The target is a DNA-directed RNA polymerase sigma-70 factor from Verrucomicrobiae, possibly a single domain of it. Its binding site is largely helical, with a hydrophobic surface bordered by acidic and basic side chains.

Target sequence: MADEIRTRQTLLLRLRSPEDRDSWAEFTEIYTPLLYGYCQKRSISHADTADIVQDVMRSVSLAMANFEYDPARGKFKGWLFTAVRHAVGKHFRKSSRRPLSIAEISVLQAMDERVDTSHEEEWETDYQRQLLAWALEKIQPEFNPRIWQVFEATALLDKPPEEVASEFGMSKNAVAVAKSRVLQRLREKVTSVDAEQWEQDLTNNRNLSKSKAAD

The starting binder, a 70-residue minibinder: DELRRHLRRSARGLRRIARVAFGGGDPAEVERALNALARIHLREEARFLGVDLSDEEIEDILDEIDDDDD

The predicted pose of the binder on its target:
């Protein structure tokens, strides 16, 4: 059905339609803080950071419009890492009409080195932190505050279900159901952004993966 | 001990929800990502609580989570 097709389209696929302003606003909401954080960790000034982030967003827009990003060839978080590193290097090499400061030279030298495992791991961690934080914030209003507090107590604080059930005046089963519903929405929200569409039921066995793979 | 128990529980919870959210793919890569996420969480939580945690103490807490999973 058309509804099932629309629910399977990730945010990144929807960005191929430049007129989809809601999807672009959502993309910006997710990734602007990640990109700003990248630059701030490298002591890049606020003004330079704003220019760099704008350049990255332009690069994403062009890549999506021209079908230059192919999710089947690699993960978006890795592609975006390359894009922000390129934008930083471009900004400082081409835009300066004054001698670079020692700090600016240090940024460029760090970026000219081969990316080692620790830099890539840091980016991947920050990427996942941002996506997780965004997803939790977006799904929270879908639940009444009592259910959300039960989720926090059980899933985030790892309190025993019996303790949470007593505290909230609920059965243990109701606590488990509340936790499960929020976790299911969390997974759905995260996968709605990226990667899920390329898992494509993940199997050669179409019958087993159809609706059951939605786990 | 209460503080350490709180820190361990909150880090285990964060790893659990992150595993639900990101748990497809290579198991080794997932475990590294979950530990990196939990490490940052522990540093931030300790700072908020006004407690100094050394890198060694953070790793000890993470090892406790791994032992409990066995």
């Amino acid at each position: 059905m058309a509804d099932e097709i629309r629910t399977r389209q990730t945010l990144l696929l929807r960005l191929r339609s430049p007129e989809d302003r809601d999807s672009w606003a959502e993309f910006t909401e997710i990734y602007t803080p990640l990109l700003y954080g990248y630059c701030q960790k490298r002591s890049i000034s606020h003004a330079d950071t704003a220019d760099i982030v704008q350049d990255v967003m332009r690069s994403v827009s062009l890549a999506m419009a021209n079908f230059e990003y192919d999710p089947a060839r690699g993960k978006f978080k890795g592609w975006l890492f390359t894009a922000v590193r390129h934008a930083v290097g471009k900004h400082f090499r081409k835009s300066s009409r004054r001698p670079l400061s020692i700090a600016e030279i240090s940024v460029l030298q760090a970026m000219d080195e081969r990316v080692d495992t620790s830099h890539e791991e840091e980016w991947e961690t920050d990427y996942q932190r941002q996506l997780l934080a965004w997803a939790l914030e977006k799904i929270q209003p879908e639940f009444n505050p009592r259910i959300w507090q039960v989720f926090e107590a059980t899933a985030l604080l790892d309190k025993p279900p019996e303790e949470v059930a007593s505290e909230f005046g609920m059965s243990k089963n109701a606590v488990a159901v509340a936790k499960s519903r929020v976790l299911q929405r969390l997974r759905e929200k995260v996968t709605s952004v990226d990667a899920e569409q390329w898992e494509q039921d993940l199997t050669n066995n179409r019958n087993l993966s159809k609706s059951k793979a939605a786990d | 001990d209460e503080l350490r128990r709180h820190l361990r529980r909150s880090a285990r919870g964060l790893r659990r929800i992150a595993r639900v959210a990101f748990g497809g793919g290579d198991p080794a890569e997932v475990e590294r990502a979950l530990n990196a996420l939990a490490r940052i969480h522990l540093r931030e939580e300790a700072r908020f609580l006004g407690v100094d945690l050394s890198d060694e103490e953070i790793e000890d807490i993470l090892d406790e989570i791994d032992d409990d999973d066995d």

Residues numbered up to 70 below are the binder's, and all higher numbers are the target's. The structures and binding outcomes all come from computation, and none has been measured. Each step mutates the working design, initially the starting binder, and its mutations are carried forward only where stated.

## Step 1: positions 12 and 22

Changing R to Q at position 12 and F to L at position 22, both in helix 1, is predicted to weaken binding greatly. R12 forms a salt bridge with the target's D158, while F22 rests against Q128, L131, L132 and V190. Glutamine lacks the charge and leucine the broad ring. The variant cannot be placed reliably, so these explanations are inferences.

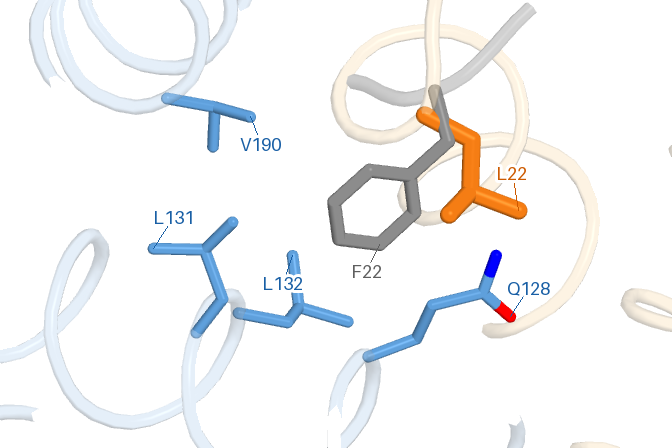
F to L at position 22, overlaid on the earlier pose near Q128, L131, L132 and V190, with the old side chain gray, the new one orange and target residues blue. The close-ups each come from a single predicted structure, whose polar contacts are dashed; a bond that most other predictions lack is treated as absent in the text.

## Step 2: positions 9 and 22

With R to K at position 9 and F to A at position 22, the design is predicted to bind much worse. R9, in helix 1, lies against D158, and lysine retains its charge. Alanine removes the entire ring from the L131 and L132 patch, making it the likelier cause, though no dependable pose confirms this.

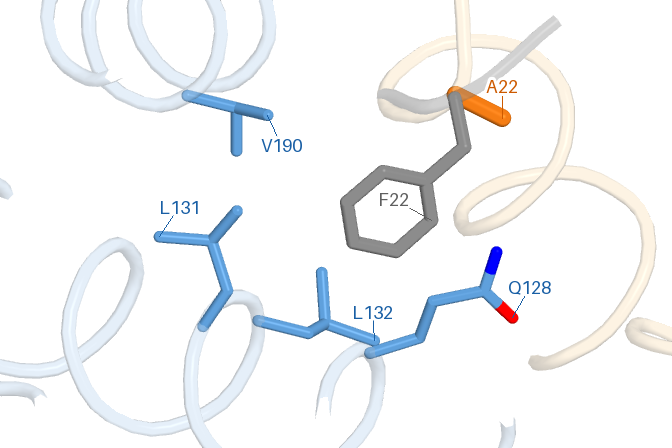
F to A at position 22, overlaid on the earlier pose near Q128, L131, L132 and V190.

## Step 3: positions 18 and 44

A to I at position 18 in helix 1 and E to Q at position 44 in helix 2 are together predicted to be very harmful. A18 only grazes L132, and a branched replacement may not fit. Neutral glutamine cannot reproduce the salt bridge from E44 to R129.

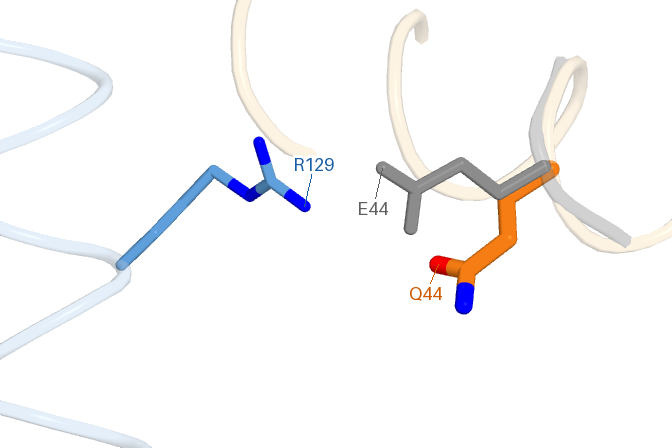
E to Q at position 44, overlaid on the earlier pose near R129.

## Step 4: positions 16 and 44

The modelled interface deteriorates with R to L at position 16 and E to H at position 44. R16, in helix 1, pairs with D158 but also sits near the positive K179. Leucine would relieve that repulsion at the cost of the salt bridge, and histidine lacks the negative charge that suits R129. The resulting pose is uncertain.

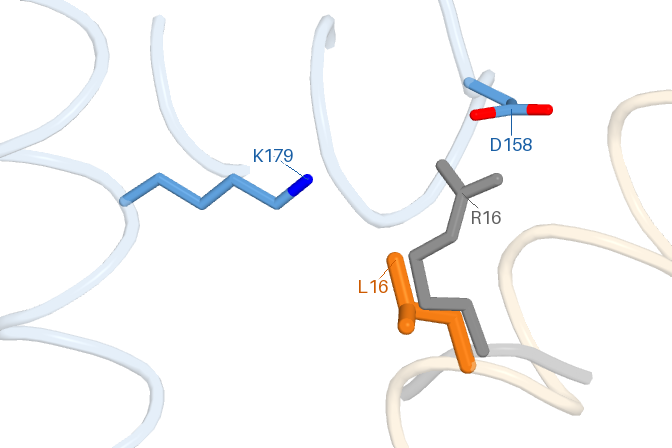
R to L at position 16, with D158 and K179.

## Step 5: positions 9 and 10

Mutating R to N at position 9 and S to D at position 10 is predicted to weaken binding sharply. Asparagine is shorter than the arginine that reaches D158. S10 brushes L156 from helix 1, so aspartate would bring a negative charge beside a hydrophobic residue and near the acidic D158.

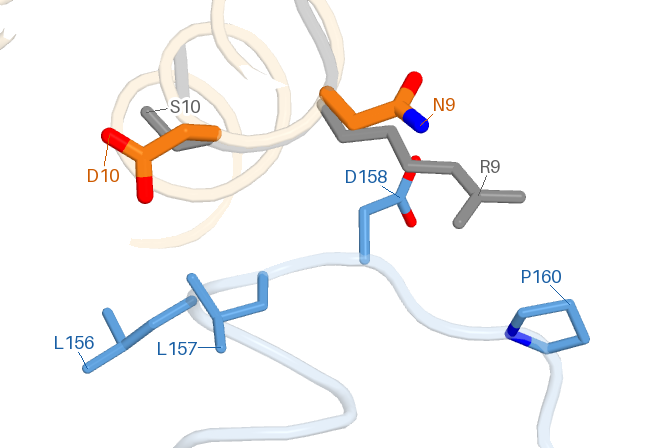
R to N at position 9 and S to D at position 10, overlaid on the earlier pose near L156, L157, D158 and P160.

## Step 6: positions 16 and 37

R to L at position 16, now with L to A at position 37, is predicted to bind far worse. Again the arginine's bridge to D158 is forfeited. L37, in helix 2, leans on R129, whose long aliphatic stem offers a surface that alanine is probably too short to cover.

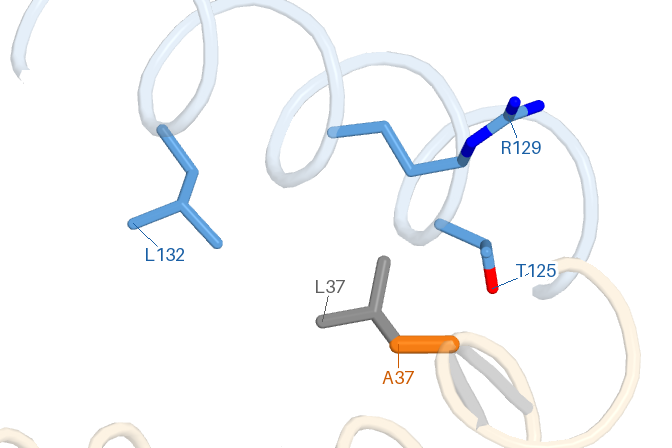
L to A at position 37, overlaid on the earlier pose near T125, R129 and L132.

## Step 7: positions 6 and 33

H to Q at position 6 and A to L at position 33 cause the modelled interface to deteriorate severely. H6, in helix 1, has no consistent partner, and A33, in helix 2, only skims Q128. Leucine may suit these polar surroundings poorly, but the contacts do not explain so large a loss.

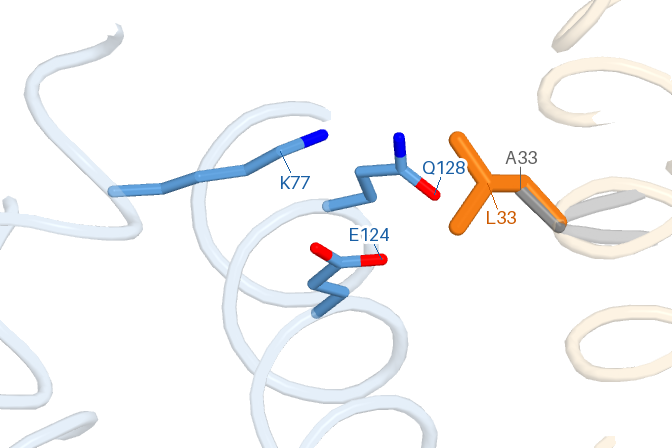
A to L at position 33, overlaid on the earlier pose near K77, E124 and Q128.

## Step 8: positions 10 and 13

The combination of S to W at position 10 and G to Q at position 13 is predicted to be strongly harmful. Both small residues face L156 from helix 1, with G13 also close to A155. They may let the helix approach closely, whereas larger side chains could push it away.

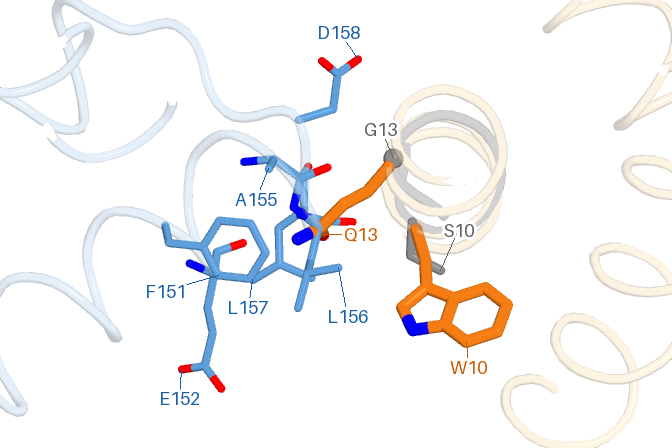
S to W at position 10 and G to Q at position 13, overlaid on the earlier pose near A155, L156, L157 and D158.

## Step 9: positions 20 and 22

Predicted binding is much weaker after V to T at position 20 and F to I at position 22. V20, in helix 1, contacts L183 and makes a backbone hydrogen bond to R187. Threonine has a similar shape but offers a hydroxyl to that leucine, while isoleucine lacks the flat face of F22. Neither can be positioned with confidence.

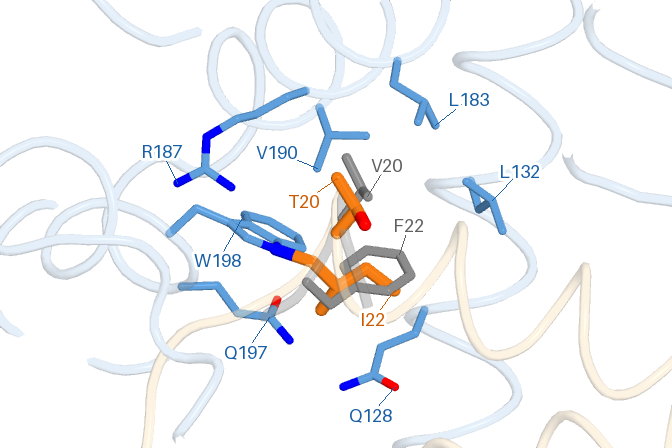
V to T at position 20 and F to I at position 22, with Q128, L132, L183, R187 and V190.

## Step 10: positions 22 and 44

F to L at position 22 with E to P at position 44 is predicted to weaken binding drastically. Besides losing the ring beside L131 and L132, the variant gives up the glutamate that pairs with R129. Proline, unable to donate a backbone hydrogen bond, may also distort helix 2.

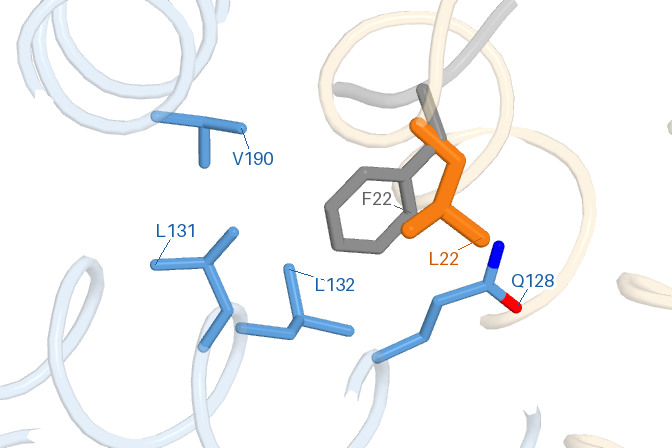
F to L at position 22, overlaid on the earlier pose near Q128, L131, L132 and V190.

## Step 11: positions 17 and 20

With I to L at position 17 and V to L at position 20, the modelled interface deteriorates greatly. I17, in helix 1, nestles among F151, A155, L156 and L183, and V20 shares L183. Both mutations preserve hydrophobicity but move the side chain's branch point, suggesting that shape matters here.

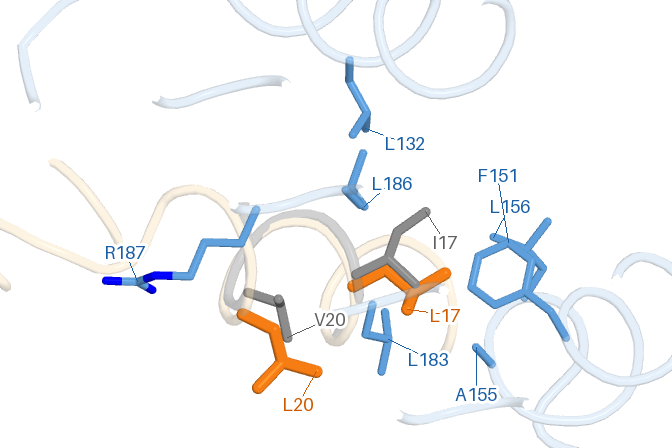
I to L at position 17 and V to L at position 20, overlaid on the earlier pose near F151, A155, L156, L183 and R187.

## Step 12: positions 6 and 37

A variant carrying H to M at position 6 and L to W at position 37 is predicted to bind much worse. Tryptophan may be too bulky where L37 meets R129. Position 6 has no regular contact to lose, although an indirect effect cannot be excluded.

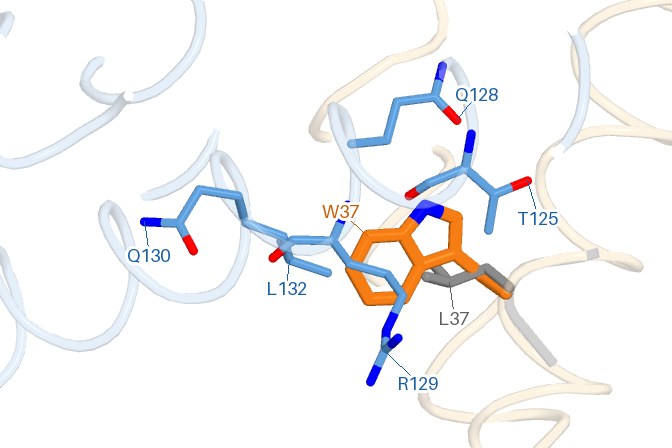
L to W at position 37, overlaid on the earlier pose near T125, Q128, R129 and L132.

## Step 13: positions 18 and 22

A to L at position 18 and F to W at position 22 are jointly predicted to be very harmful. Both original residues border L132, so enlarging them may crowd the same patch. As with isoleucine earlier, extra bulk at position 18 accompanies a loss.

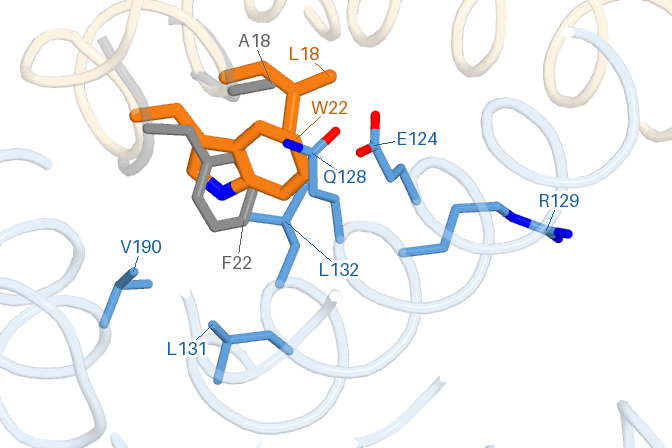
A to L at position 18 and F to W at position 22, overlaid on the earlier pose near Q128, L131, L132 and V190.

## Step 14: positions 22 and 36

Pairing F to W at position 22 with A to I at position 36 is predicted to weaken binding substantially. A36 sits against T125 from helix 2, perhaps too closely for isoleucine. Smaller and larger replacements for F22 have now both accompanied losses, suggesting a specific fit, though none is tested alone.

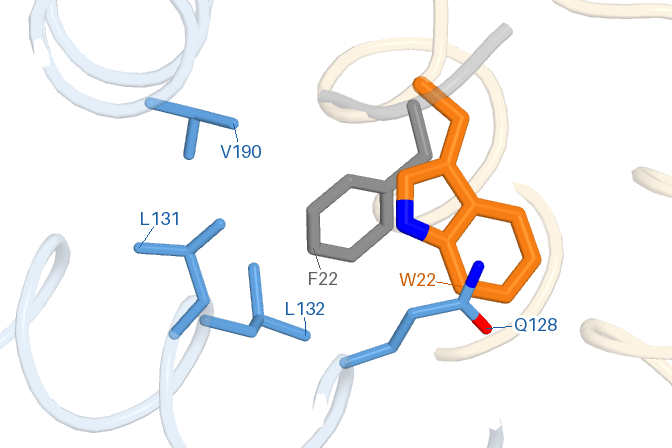
F to W at position 22, overlaid on the earlier pose near Q128, L131, L132 and V190.

## Step 15: positions 37 and 40

After L to T at position 37 and I to N at position 40, the design is predicted to bind worse. L37 and I40 together cover R129 from helix 2, and I40 also meets T125. Polar replacements probably shield this surface less well, although the variant's placement is unreliable.

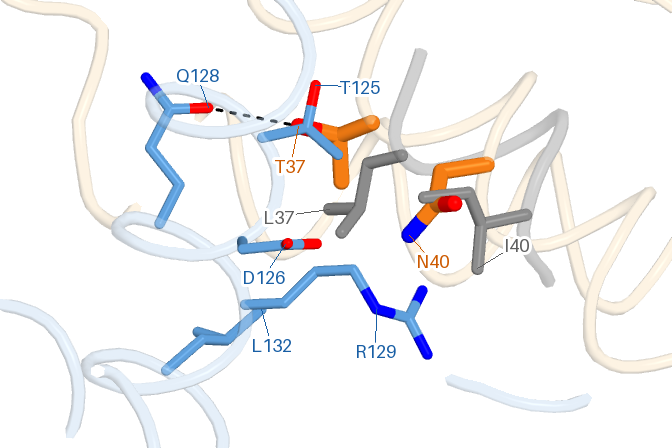
L to T at position 37 and I to N at position 40, with T125, Q128, R129 and L132.

## Step 16: positions 24 and 40

G to D at position 24 and I to V at position 40 are together predicted to strengthen binding greatly. G24, in a loop, has no lasting contact, whereas D24 forms a salt bridge with R187. V40 stays hydrophobic and keeps R129 but loses T125, and the binder's E29 loses its bridge to K75. The new charge pair plausibly drives the gain, though it is not isolated. Both mutations enter the working design.

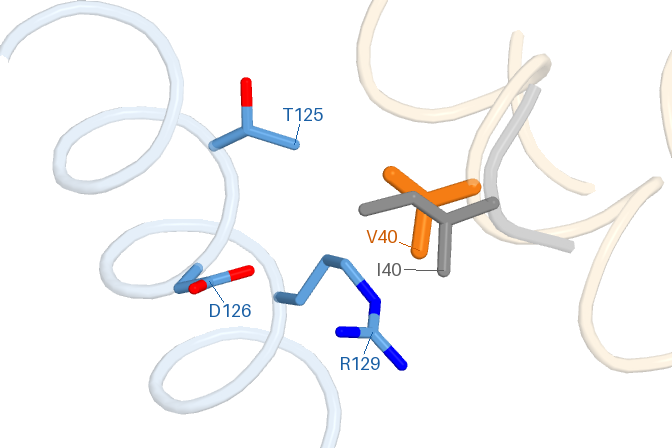
I to V at position 40, with T125, D126 and R129.

## Step 17: positions 29 and 32

Relative to this new working design, E to G at position 29 and R to W at position 32 are predicted to bind far worse. Both lie in helix 2, with E29 just reaching Q200 and R32 lightly touching E121 and E124. Tryptophan removes a positive charge near those acids, and glycine may loosen the helix.

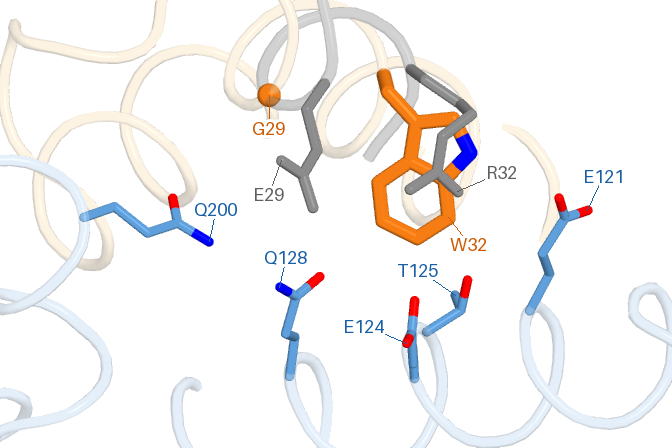
E to G at position 29 and R to W at position 32, overlaid on the earlier pose near E121, E124 and Q200.

## Step 18: positions 14 and 33

With L to E at position 14 and A to R at position 33, the modelled interface improves. L14, in helix 1, makes only glancing contact with L132, whereas E14 forms a salt bridge with R129. R33 extends to lie against E124, an acidic neighbour likely to suit arginine better than the leucine tried earlier. V20 gains side-chain contact with R187, while A21 loses L186. Both mutations are kept, and their contributions cannot be separated.

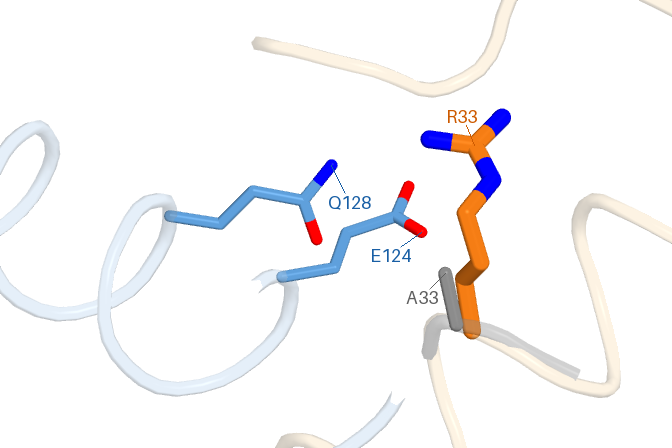
A to R at position 33, with E124 and Q128.

## What the target favors

The best design carries E14, D24, R33 and V40, and is predicted to bind far better than the starting binder, with a confidently modelled interface.

Final sequence: DELRRHLRRSARGERRIARVAFGDGDPAEVERRLNALARVHLREEARFLGVDLSDEEIEDILDEIDDDDD

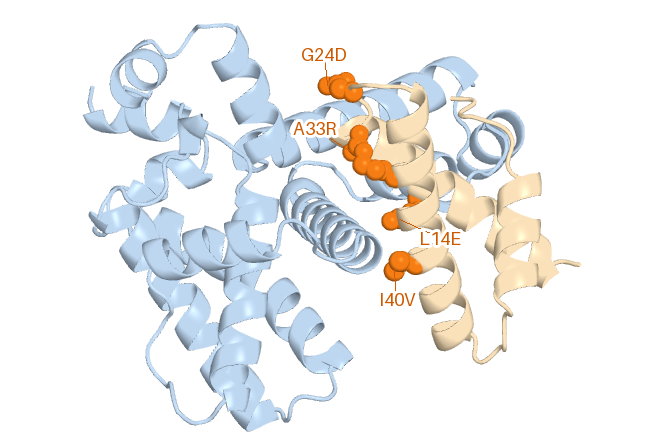
The final complex, with the target pale blue, the binder pale orange and side chains that differ from the start as orange spheres.

The predictions favor a closely fitted hydrophobic centre. In the final model, the binder's I17 meets L132, L156 and L186, V20 meets L183 and R187, A21 meets V190, and F22 lies against Q128, L131, L132 and V190. On helix 2, medium-sized hydrophobic residues, L37 and V40, cover T125 and R129.

Around this centre, the predictions favor complementary charges. Acidic residues at positions 14 and 44 pair with the target's R129, and one at position 24 pairs with R187. Arginines at positions 9, 12 and 16 face D158, while those at 32 and 33 meet E121 and E124.

The changes to avoid, by these predictions, are replacing F22, reshaping positions 17 and 20, removing the paired charges, making positions 37 and 40 polar, and adding bulk at positions 10, 13, 18, 36 or 37. Because every step changes two residues, each single-position preference remains an inference.